Interviewer: The target is Defence against restriction A C-terminal domain-containing protein, possibly just one domain of it: MKYKYYSLERPVMPGTYPKPKDNPAMLIHNFNSREYVPEIGRMACGYIEYDKPLENKDIDGYELMPAAFFS

The starting binder is an antibody Fv: VH: EVQLVESGGGLVQPGRSLTLSCGASGFTFSGASMHWVRQAPGKGLEWVSGISKAGDVTGYADSVKGRFIISRDNAKNSLYLHMRSLTAEDTALYYCAKLAVRRRSAYYALDYWGQGTLVTVSS VL: QSVLTQPPSVSAAPGQKVAISCSGSTSNIGSSSVSWYQQFPGTAPKLLLYDNNKRPSGIPDRFSGSKSGTSATLGITGLQTGDEAVYFCSTFDVGEKALLFGGGTKLTVL

Computed backbone of the complex, before any changes:
Amino acid sequence: MKYKYYSLERPVMPGTYPKPKDNPAMLIHNFNSREYVPEIGRMACGYIEYDKPLENKDIDGYELMPAAFFS
Amino acid sequence: EVQLVESGGGLVQPGRSLTLSCGASGFTFSGASMHWVRQAPGKGLEWVSGISKAGDVTGYADSVKGRFIISRDNAKNSLYLHMRSLTAEDTALYYCAKLAVRRRSAYYALDYWGQGTLVTVSS
Amino acid sequence: QSVLTQPPSVSAAPGQKVAISCSGSTSNIGSSSVSWYQQFPGTAPKLLLYDNNKRPSGIPDRFSGSKSGTSATLGITGLQTGDEAVYFCSTFDVGEKALLFGGGTKLTVL
Repeated sequence: MKYKYYSLERPVMPGTYPKPKDNPAMLIHNFNSREYVPEIGRMACGYIEYDKPLENKDIDGYELMPAAFFS
Repeated sequence: EVQLVESGGGLVQPGRSLTLSCGASGFTFSGASMHWVRQAPGKGLEWVSGISKAGDVTGYADSVKGRFIISRDNAKNSLYLHMRSLTAEDTALYYCAKLAVRRRSAYYALDYWGQGTLVTVSS
Repeated sequence: QSVLTQPPSVSAAPGQKVAISCSGSTSNIGSSSVSWYQQFPGTAPKLLLYDNNKRPSGIPDRFSGSKSGTSATLGITGLQTGDEAVYFCSTFDVGEKALLFGGGTKLTVL
């Protein structure tokens, strides 16, 4: 199962996403520009997927938002 | 100050349809996703359906998919649940609930609830 | 749709403390923050805690929450008879794309 997180403030690039132990980033996709994302109800710059969920400290600290269904 | 008032519940026969309404006040309705949660008599809470603030994303519990339709009218500050093909399993108190507006953290908190409208499905 | 696992009931004397557990899986508690609701008989549920451990305005600090792995815990200290209610945990399941509730825990203060 894949765990998807939107980057709210910036494109996903080195230094902008967490690298938890034994949980490497599996997929990175940046939008061409800031884009409205219906499933989170806000603007985002791209997203990143992991094989395991991120901890809240990493989600908050890197200004990520889990793919949400109703925002 | 926030108020959610459900209406439209009642006694209906199995196989019939019913539309529930929820009137909202005291907050920017178009800025919040809205949800229906039901509670069968003497039982726990069951999420039924949710709708995004713009209405462009909807979701349903498996038990109601294909039978229920959630909708909203942001100009009227109103939330709706159109229920078809009702069965006794749908008998419950139906709550309208507001999802807390989120900024950074990803969490799902229903911060305001109505008092519910009772739907009884019986022969 | 999945139901989070809670004990059906817990009890303790006034002034004591209790912990109410909530068990789920990686796709729900393991990936999403937990909220707790308090429900008195004949009333709508009321948000008690959100984002695992945050209290809305008006909720005293004797209510606390934590999450570890796929489990969450509601702690209540300094129990009062007015705390008798049913307590529900809730979180989003990313696999089911649904908001889940626990089965509820009835707290008795005796």

Where do they meet?

Designer: The heavy chain covers target P38, G41, R42 and several residues from D60 to S71. The light chain meets target Y3, P53, N56 and F69. All structures and outcomes here are computed predictions, with nothing measured experimentally. Binder residues are marked heavy or light, and numbering runs sequentially along each chain.

Interviewer: Each variant is compared with the best design so far, the reference. What about heavy V57L with light F92L?

Designer: Heavy V57 rests against target P38 and F69, and light F92 also meets F69. The pair is predicted to diminish binding. No reliable pose emerges; leucine may fit less well around F69, but either replacement could be responsible.

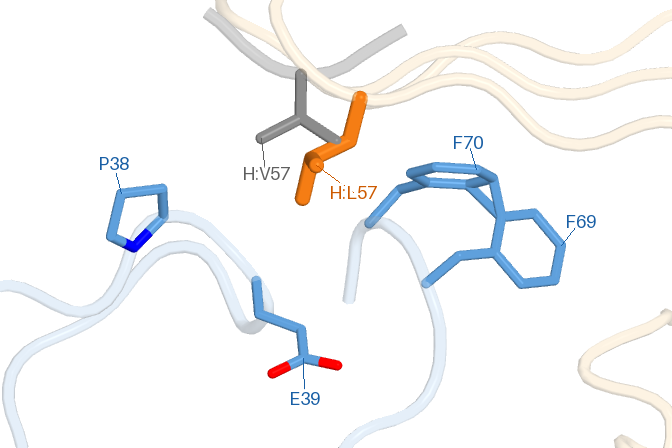
Heavy V57L near target P38, E39, F69 and F70, with the old side chain gray, the new orange and target residues blue. The close-ups each come from a single predicted structure, whose polar contacts are dashed; the description keeps to bonds found in a majority of the models.

Interviewer: And heavy R102Y?

Designer: The arginine hydrogen-bonds to target S71. Tyrosine is predicted to diminish binding sharply. The pose is uncertain, though a rigid ring may be hard to accommodate there.

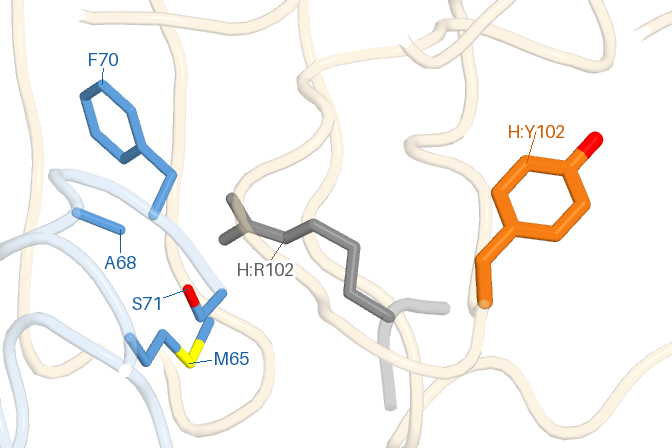
Heavy R102Y, overlaid on the earlier pose, near target F70 and S71.

Interviewer: What does light G30R do?

Designer: The glycine only grazes target P53. Arginine is predicted to boost binding greatly, and this variant becomes the reference. Light R30 lies against target E55, forms a salt bridge with it, and makes a backbone hydrogen bond with N56. Pairing opposite charges probably helps, but the whole pose also shifts: light S31 gains a bond to target L54, while heavy Y108 loses its hold on target A68 and F69.

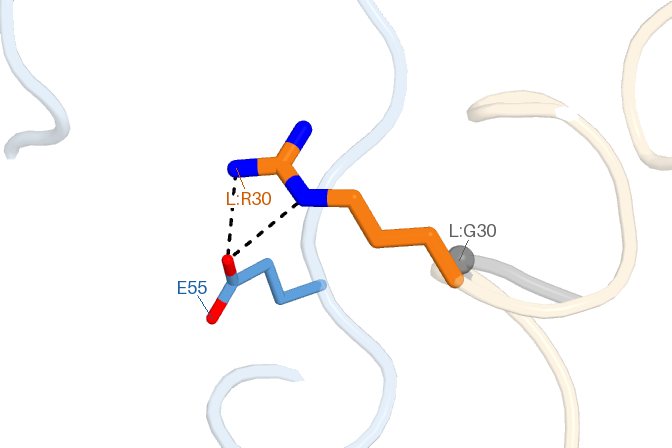
Light G30R beside target E55, with the old binder overlaid on the new pose.

Interviewer: How about heavy S52N?

Designer: The serine sits against target F70. Predicted binding is essentially unchanged, so the reference stays. Asparagine instead hydrogen-bonds to the target P38 backbone, perhaps an even trade.

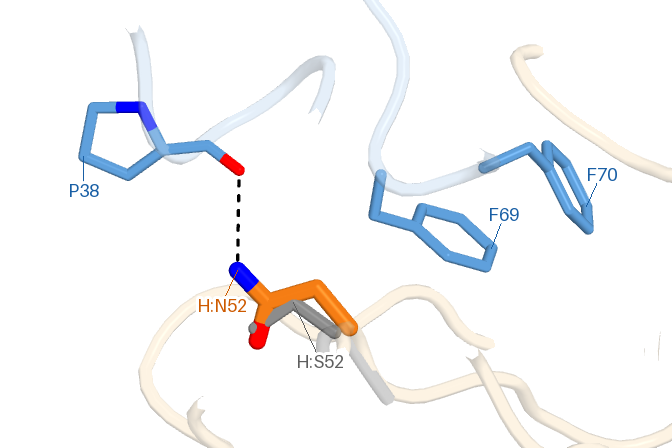
Heavy S52N near target P38, F69 and F70.

Interviewer: And light S31R?

Designer: This serine hydrogen-bonds to the target L54 backbone. The replacement is predicted to diminish binding severely, leaving no dependable pose. A long side chain may not fit so near the target's main chain.

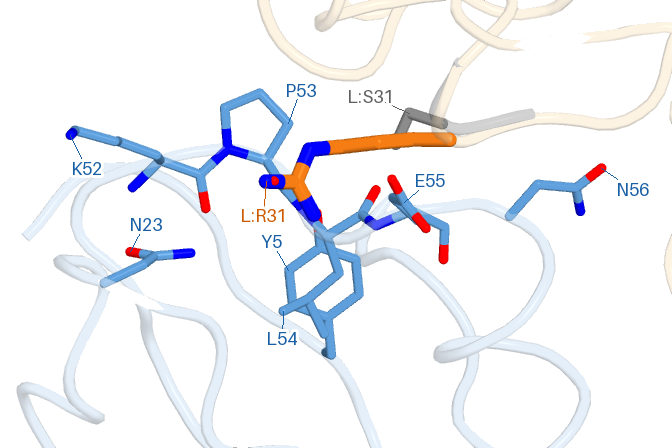
Light S31R, overlaid on the earlier pose, near target P53, L54, E55 and N56.

Interviewer: What happens with light D51F?

Designer: The aspartate lies near target D60, another negative charge. Phenylalanine is predicted to diminish binding greatly, and the pose is unresolved. Removing a repulsion might be expected to help, so the contacts don't explain this.

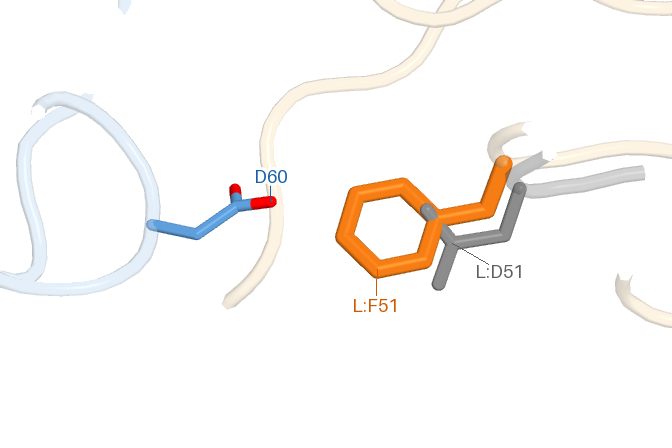
Light D51F beside target D60.

Interviewer: Suppose light G95F and light K97Y come together?

Designer: The glycine brushes target Y3, and the lysine has no consistent partner in this reference. Together the replacements are predicted to diminish binding steeply. No clear pose results. The rings may crowd the loop, but their effects can't be separated.

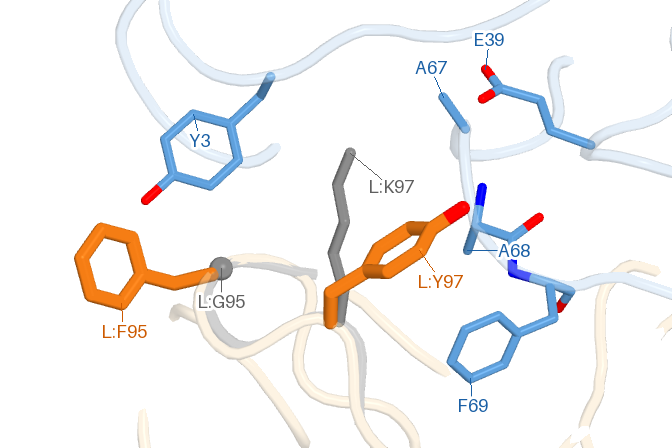
Light G95F and K97Y, overlaid on the earlier pose, near target Y3, A68 and F69.

Interviewer: What about light S31D with light S32N?

Designer: Light S31 bonds to the target L54 backbone, while light S32 just reaches target N56. This pair is predicted to diminish binding heavily, with no trustworthy pose. Aspartate could lose the backbone bond or repel target E55, though the asparagine may also contribute.

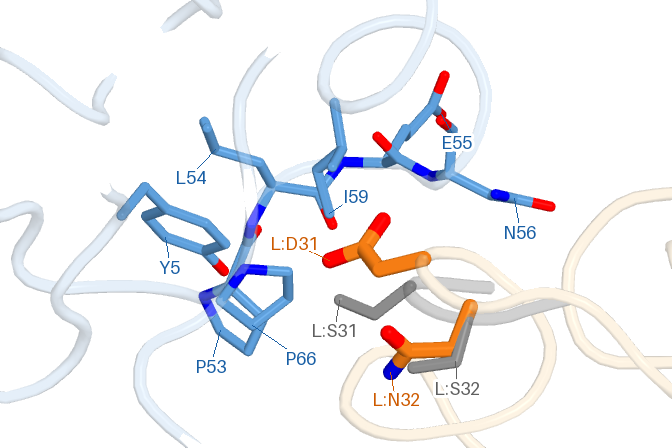
Light S31D and S32N, overlaid on the earlier pose, near target L54, E55 and N56.

Interviewer: And light S32D alone?

Designer: Replacing that serine at the edge of target N56 is predicted to diminish binding sharply. The pose is uncertain; negative charge plausibly suits a patch containing target E55 and D60 poorly.

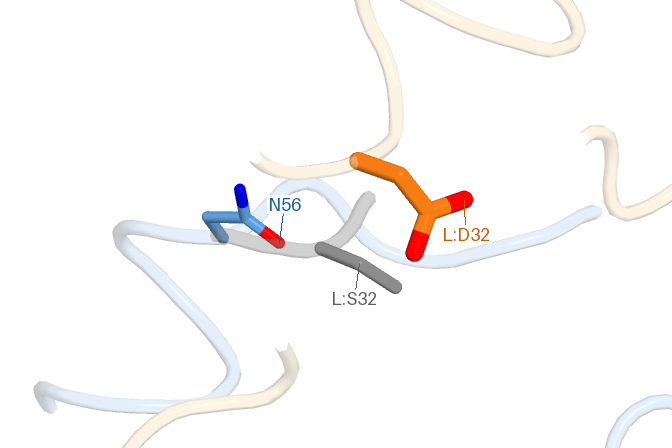
Light S32D beside target N56.

Interviewer: How does heavy S105P with light R30A fare?

Designer: Heavy S105 skims target D60 and M65, and light R30 holds target E55 and N56. The combination is predicted to diminish binding greatly. Proline rests on D60, while alanine keeps the N56 backbone bond but loses E55. Heavy S33 also loses a bond to target F70. The missing salt bridge is a likely cause, although proline could distort its own loop.

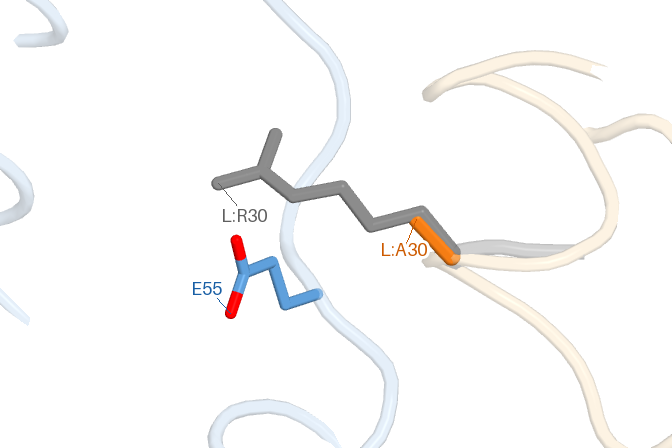
Light R30A beside target E55.

Interviewer: What about light D51L?

Designer: This again removes the negative charge near target D60. Leucine is predicted to diminish binding severely and gives no settled pose. Since both hydrophobic replacements fare badly, the aspartate may support the antibody's loop structure, or the spot may need polarity.

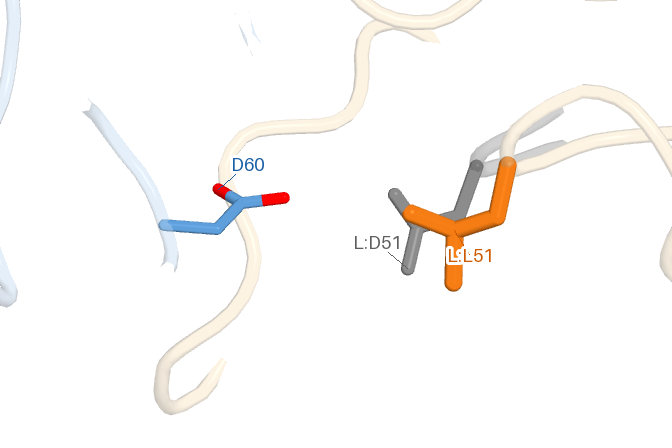
Light D51L beside target D60.

Interviewer: And heavy R102S?

Designer: The arginine now leans on target S71. Serine is predicted to leave binding about level, and isn't kept. It only brushes target R42, and some heavy-chain contacts with target F70 and D60 disappear. Arginine seems dispensable, suggesting that tyrosine's problem is its shape, although the references differ.

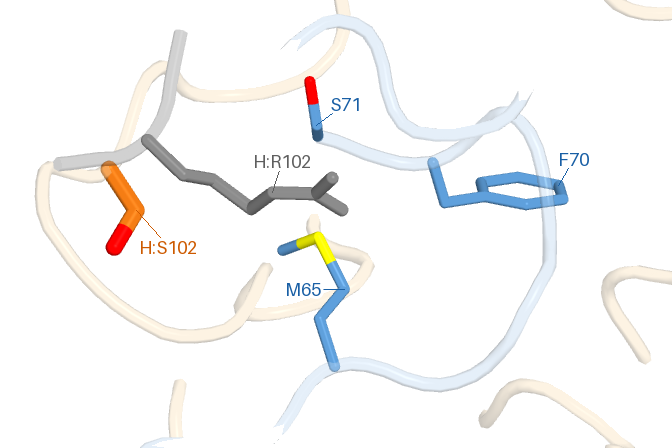
Heavy R102S near target M65, F70 and S71.

Interviewer: What does heavy Y108E do?

Designer: The tyrosine has only glancing contact with target P66 and F69. Glutamate is predicted to diminish binding drastically. Without a reliable pose, I can only infer that a charge is unwelcome beside these nonpolar residues, or that the ring supports its loop.

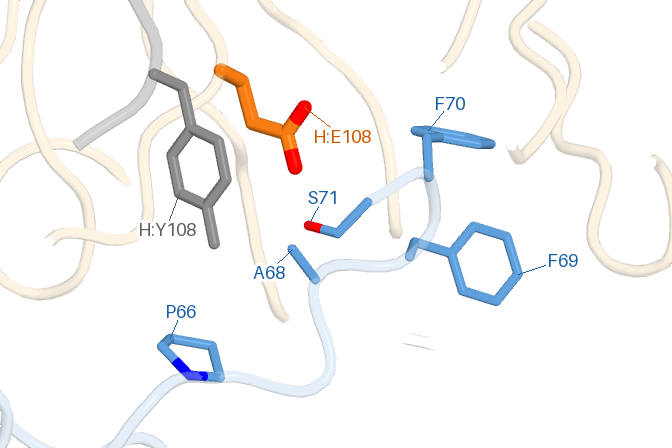
Heavy Y108E near target P66, A68, F69 and F70.

Interviewer: How about light S27G?

Designer: The serine grazes target P53. Glycine is predicted to diminish binding greatly. The faint contact persists, while heavy S52 loses its contact with target F70. That hardly explains the size of the effect; extra loop flexibility might.

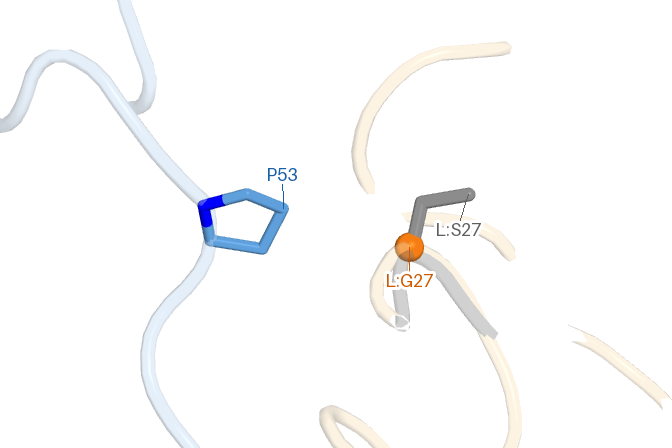
Light S27G beside target P53.

Interviewer: And light S32T?

Designer: The serine makes marginal contact with target N56. Threonine is predicted to boost binding, and joins light R30 in the reference. Its own contact remains marginal, but light S31 gains a backbone bond with N56, while heavy S52 leaves target F70. Unlike aspartate or asparagine, threonine keeps a hydroxyl, and its branching may steady the loop.

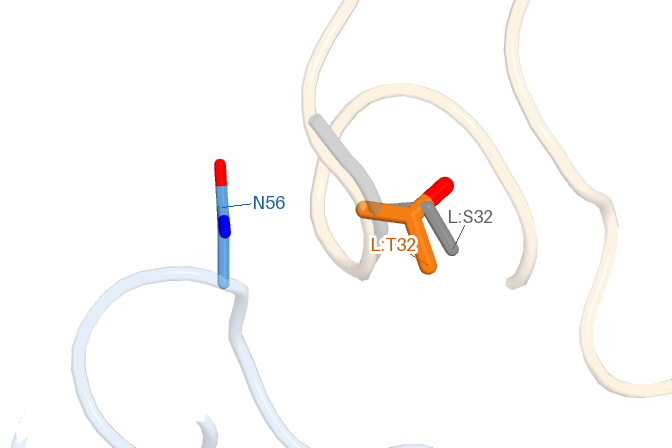
Light S32T beside target N56.

Interviewer: What happens with heavy R104E plus light S33Q?

Designer: Heavy R104 forms a salt bridge with target E63, and light S33 hydrogen-bonds to target N56. The pair is predicted to diminish binding sharply, with no clear pose. Reversing the charge probably creates repulsion, but the longer glutamine could share the blame.

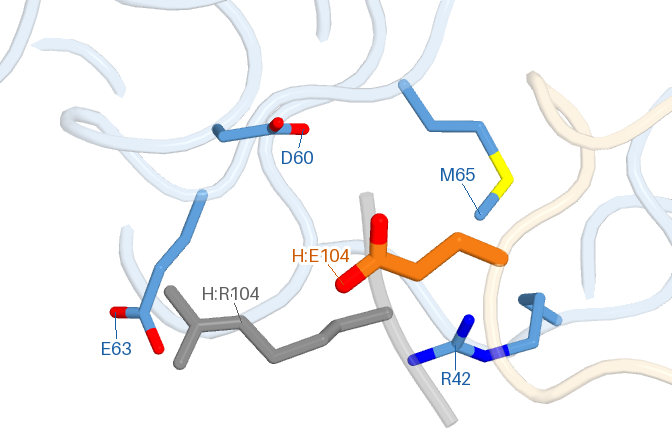
Heavy R104E near target R42, D60, E63 and M65.

Interviewer: And heavy S52N with heavy A106T?

Designer: Heavy S52 now just reaches target P38, and the heavy A106 backbone bonds to target D60. This variant is predicted to boost binding, so both replacements enter the reference. Asparagine settles against target F70. Threonine hydrogen-bonds to target N56 and D60 and nestles against I59 and D60.

Elsewhere, heavy S33 and Y108 gain bonds to the target's terminal backbone and light F92 meets target F69, while contacts with target G41 and E63 are lost. Threonine, offering both a hydroxyl and a methyl, may matter more, since heavy S52N alone is neutral in an earlier reference, but the two could cooperate.

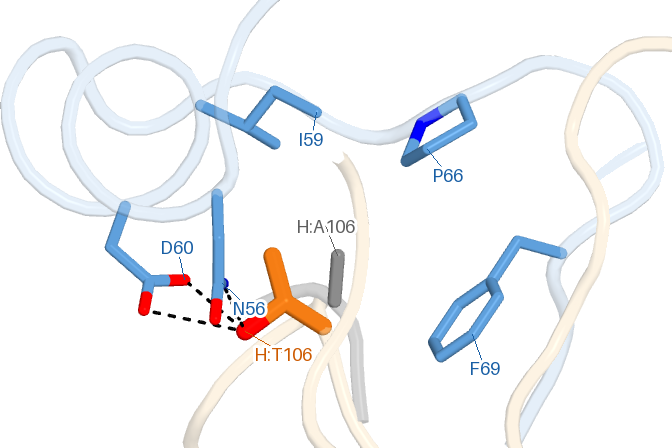
Heavy A106T near target N56, I59 and D60.

Interviewer: What about heavy Y108F with light S31N?

Designer: Heavy Y108 lies against target F69 and bonds to the F70 backbone. Light S31 bonds to the backbones of target L54 and N56. Replacing both is predicted to diminish binding greatly, and the pose is unresolved. Each loses a hydroxyl, and either loss could matter.

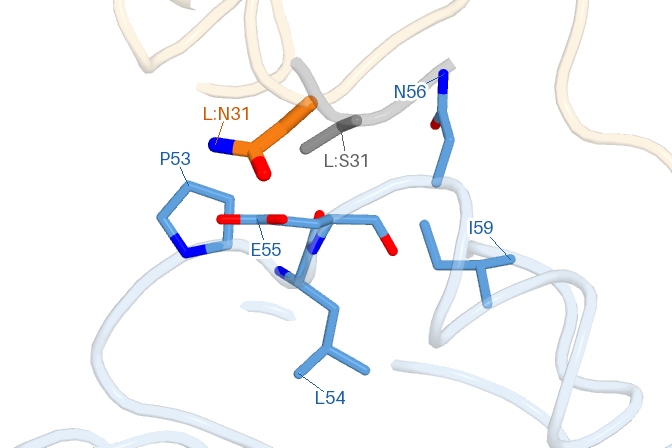
Light S31N near target P53, L54, E55 and N56.

Interviewer: Which design comes out best overall?

Designer: The one carrying light G30R, light S32T, heavy S52N and heavy A106T. Together they are predicted to boost binding greatly over the start, with a confidently modelled interface. Its sequence is: VH: EVQLVESGGGLVQPGRSLTLSCGASGFTFSGASMHWVRQAPGKGLEWVSGINKAGDVTGYADSVKGRFIISRDNAKNSLYLHMRSLTAEDTALYYCAKLAVRRRSTYYALDYWGQGTLVTVSS VL: QSVLTQPPSVSAAPGQKVAISCSGSTSNIRSTSVSWYQQFPGTAPKLLLYDNNKRPSGIPDRFSGSKSGTSATLGITGLQTGDEAVYFCSTFDVGEKALLFGGGTKLTVL

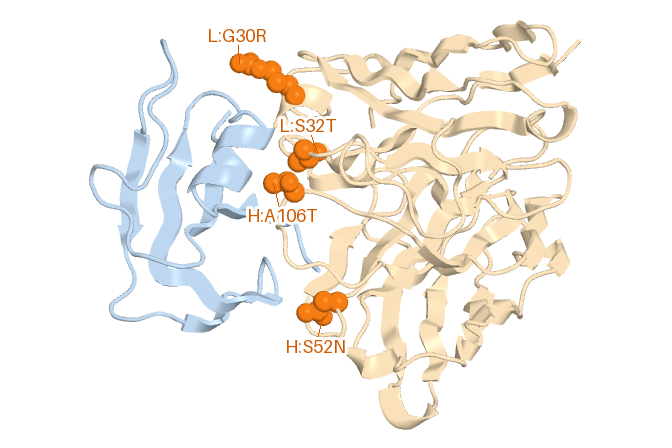
The final complex, with the target pale blue, the binder pale orange and side chains that differ from the start as orange spheres.

Interviewer: So what does this target want from a binder?

Designer: The predictions favor positive charge facing its acidic residues: light R30 at target E55, and heavy R104, which ends up at target D60. Around target L54 to D60, they favor small hydroxyl-bearing residues, namely serine at light 31 and 33 and threonine at light 32 and heavy 106. Placement matters, since arginine is favored at light 30 and strongly disfavored next door at 31.

At the target's tail, the modelled interface puts the aromatic heavy Y108 and light F92 against F69, and heavy H35, N52 and V57 around F70.

The predictions argue against acidic residues at light 32 or heavy 108, hydrophobic replacements for light D51, tyrosine at heavy 102 and glycine at light 27. Evidence against the other unfavorable replacements comes only from pairs. They also favor caution with residues that hardly touch the target, which may hold the contacting loops in shape.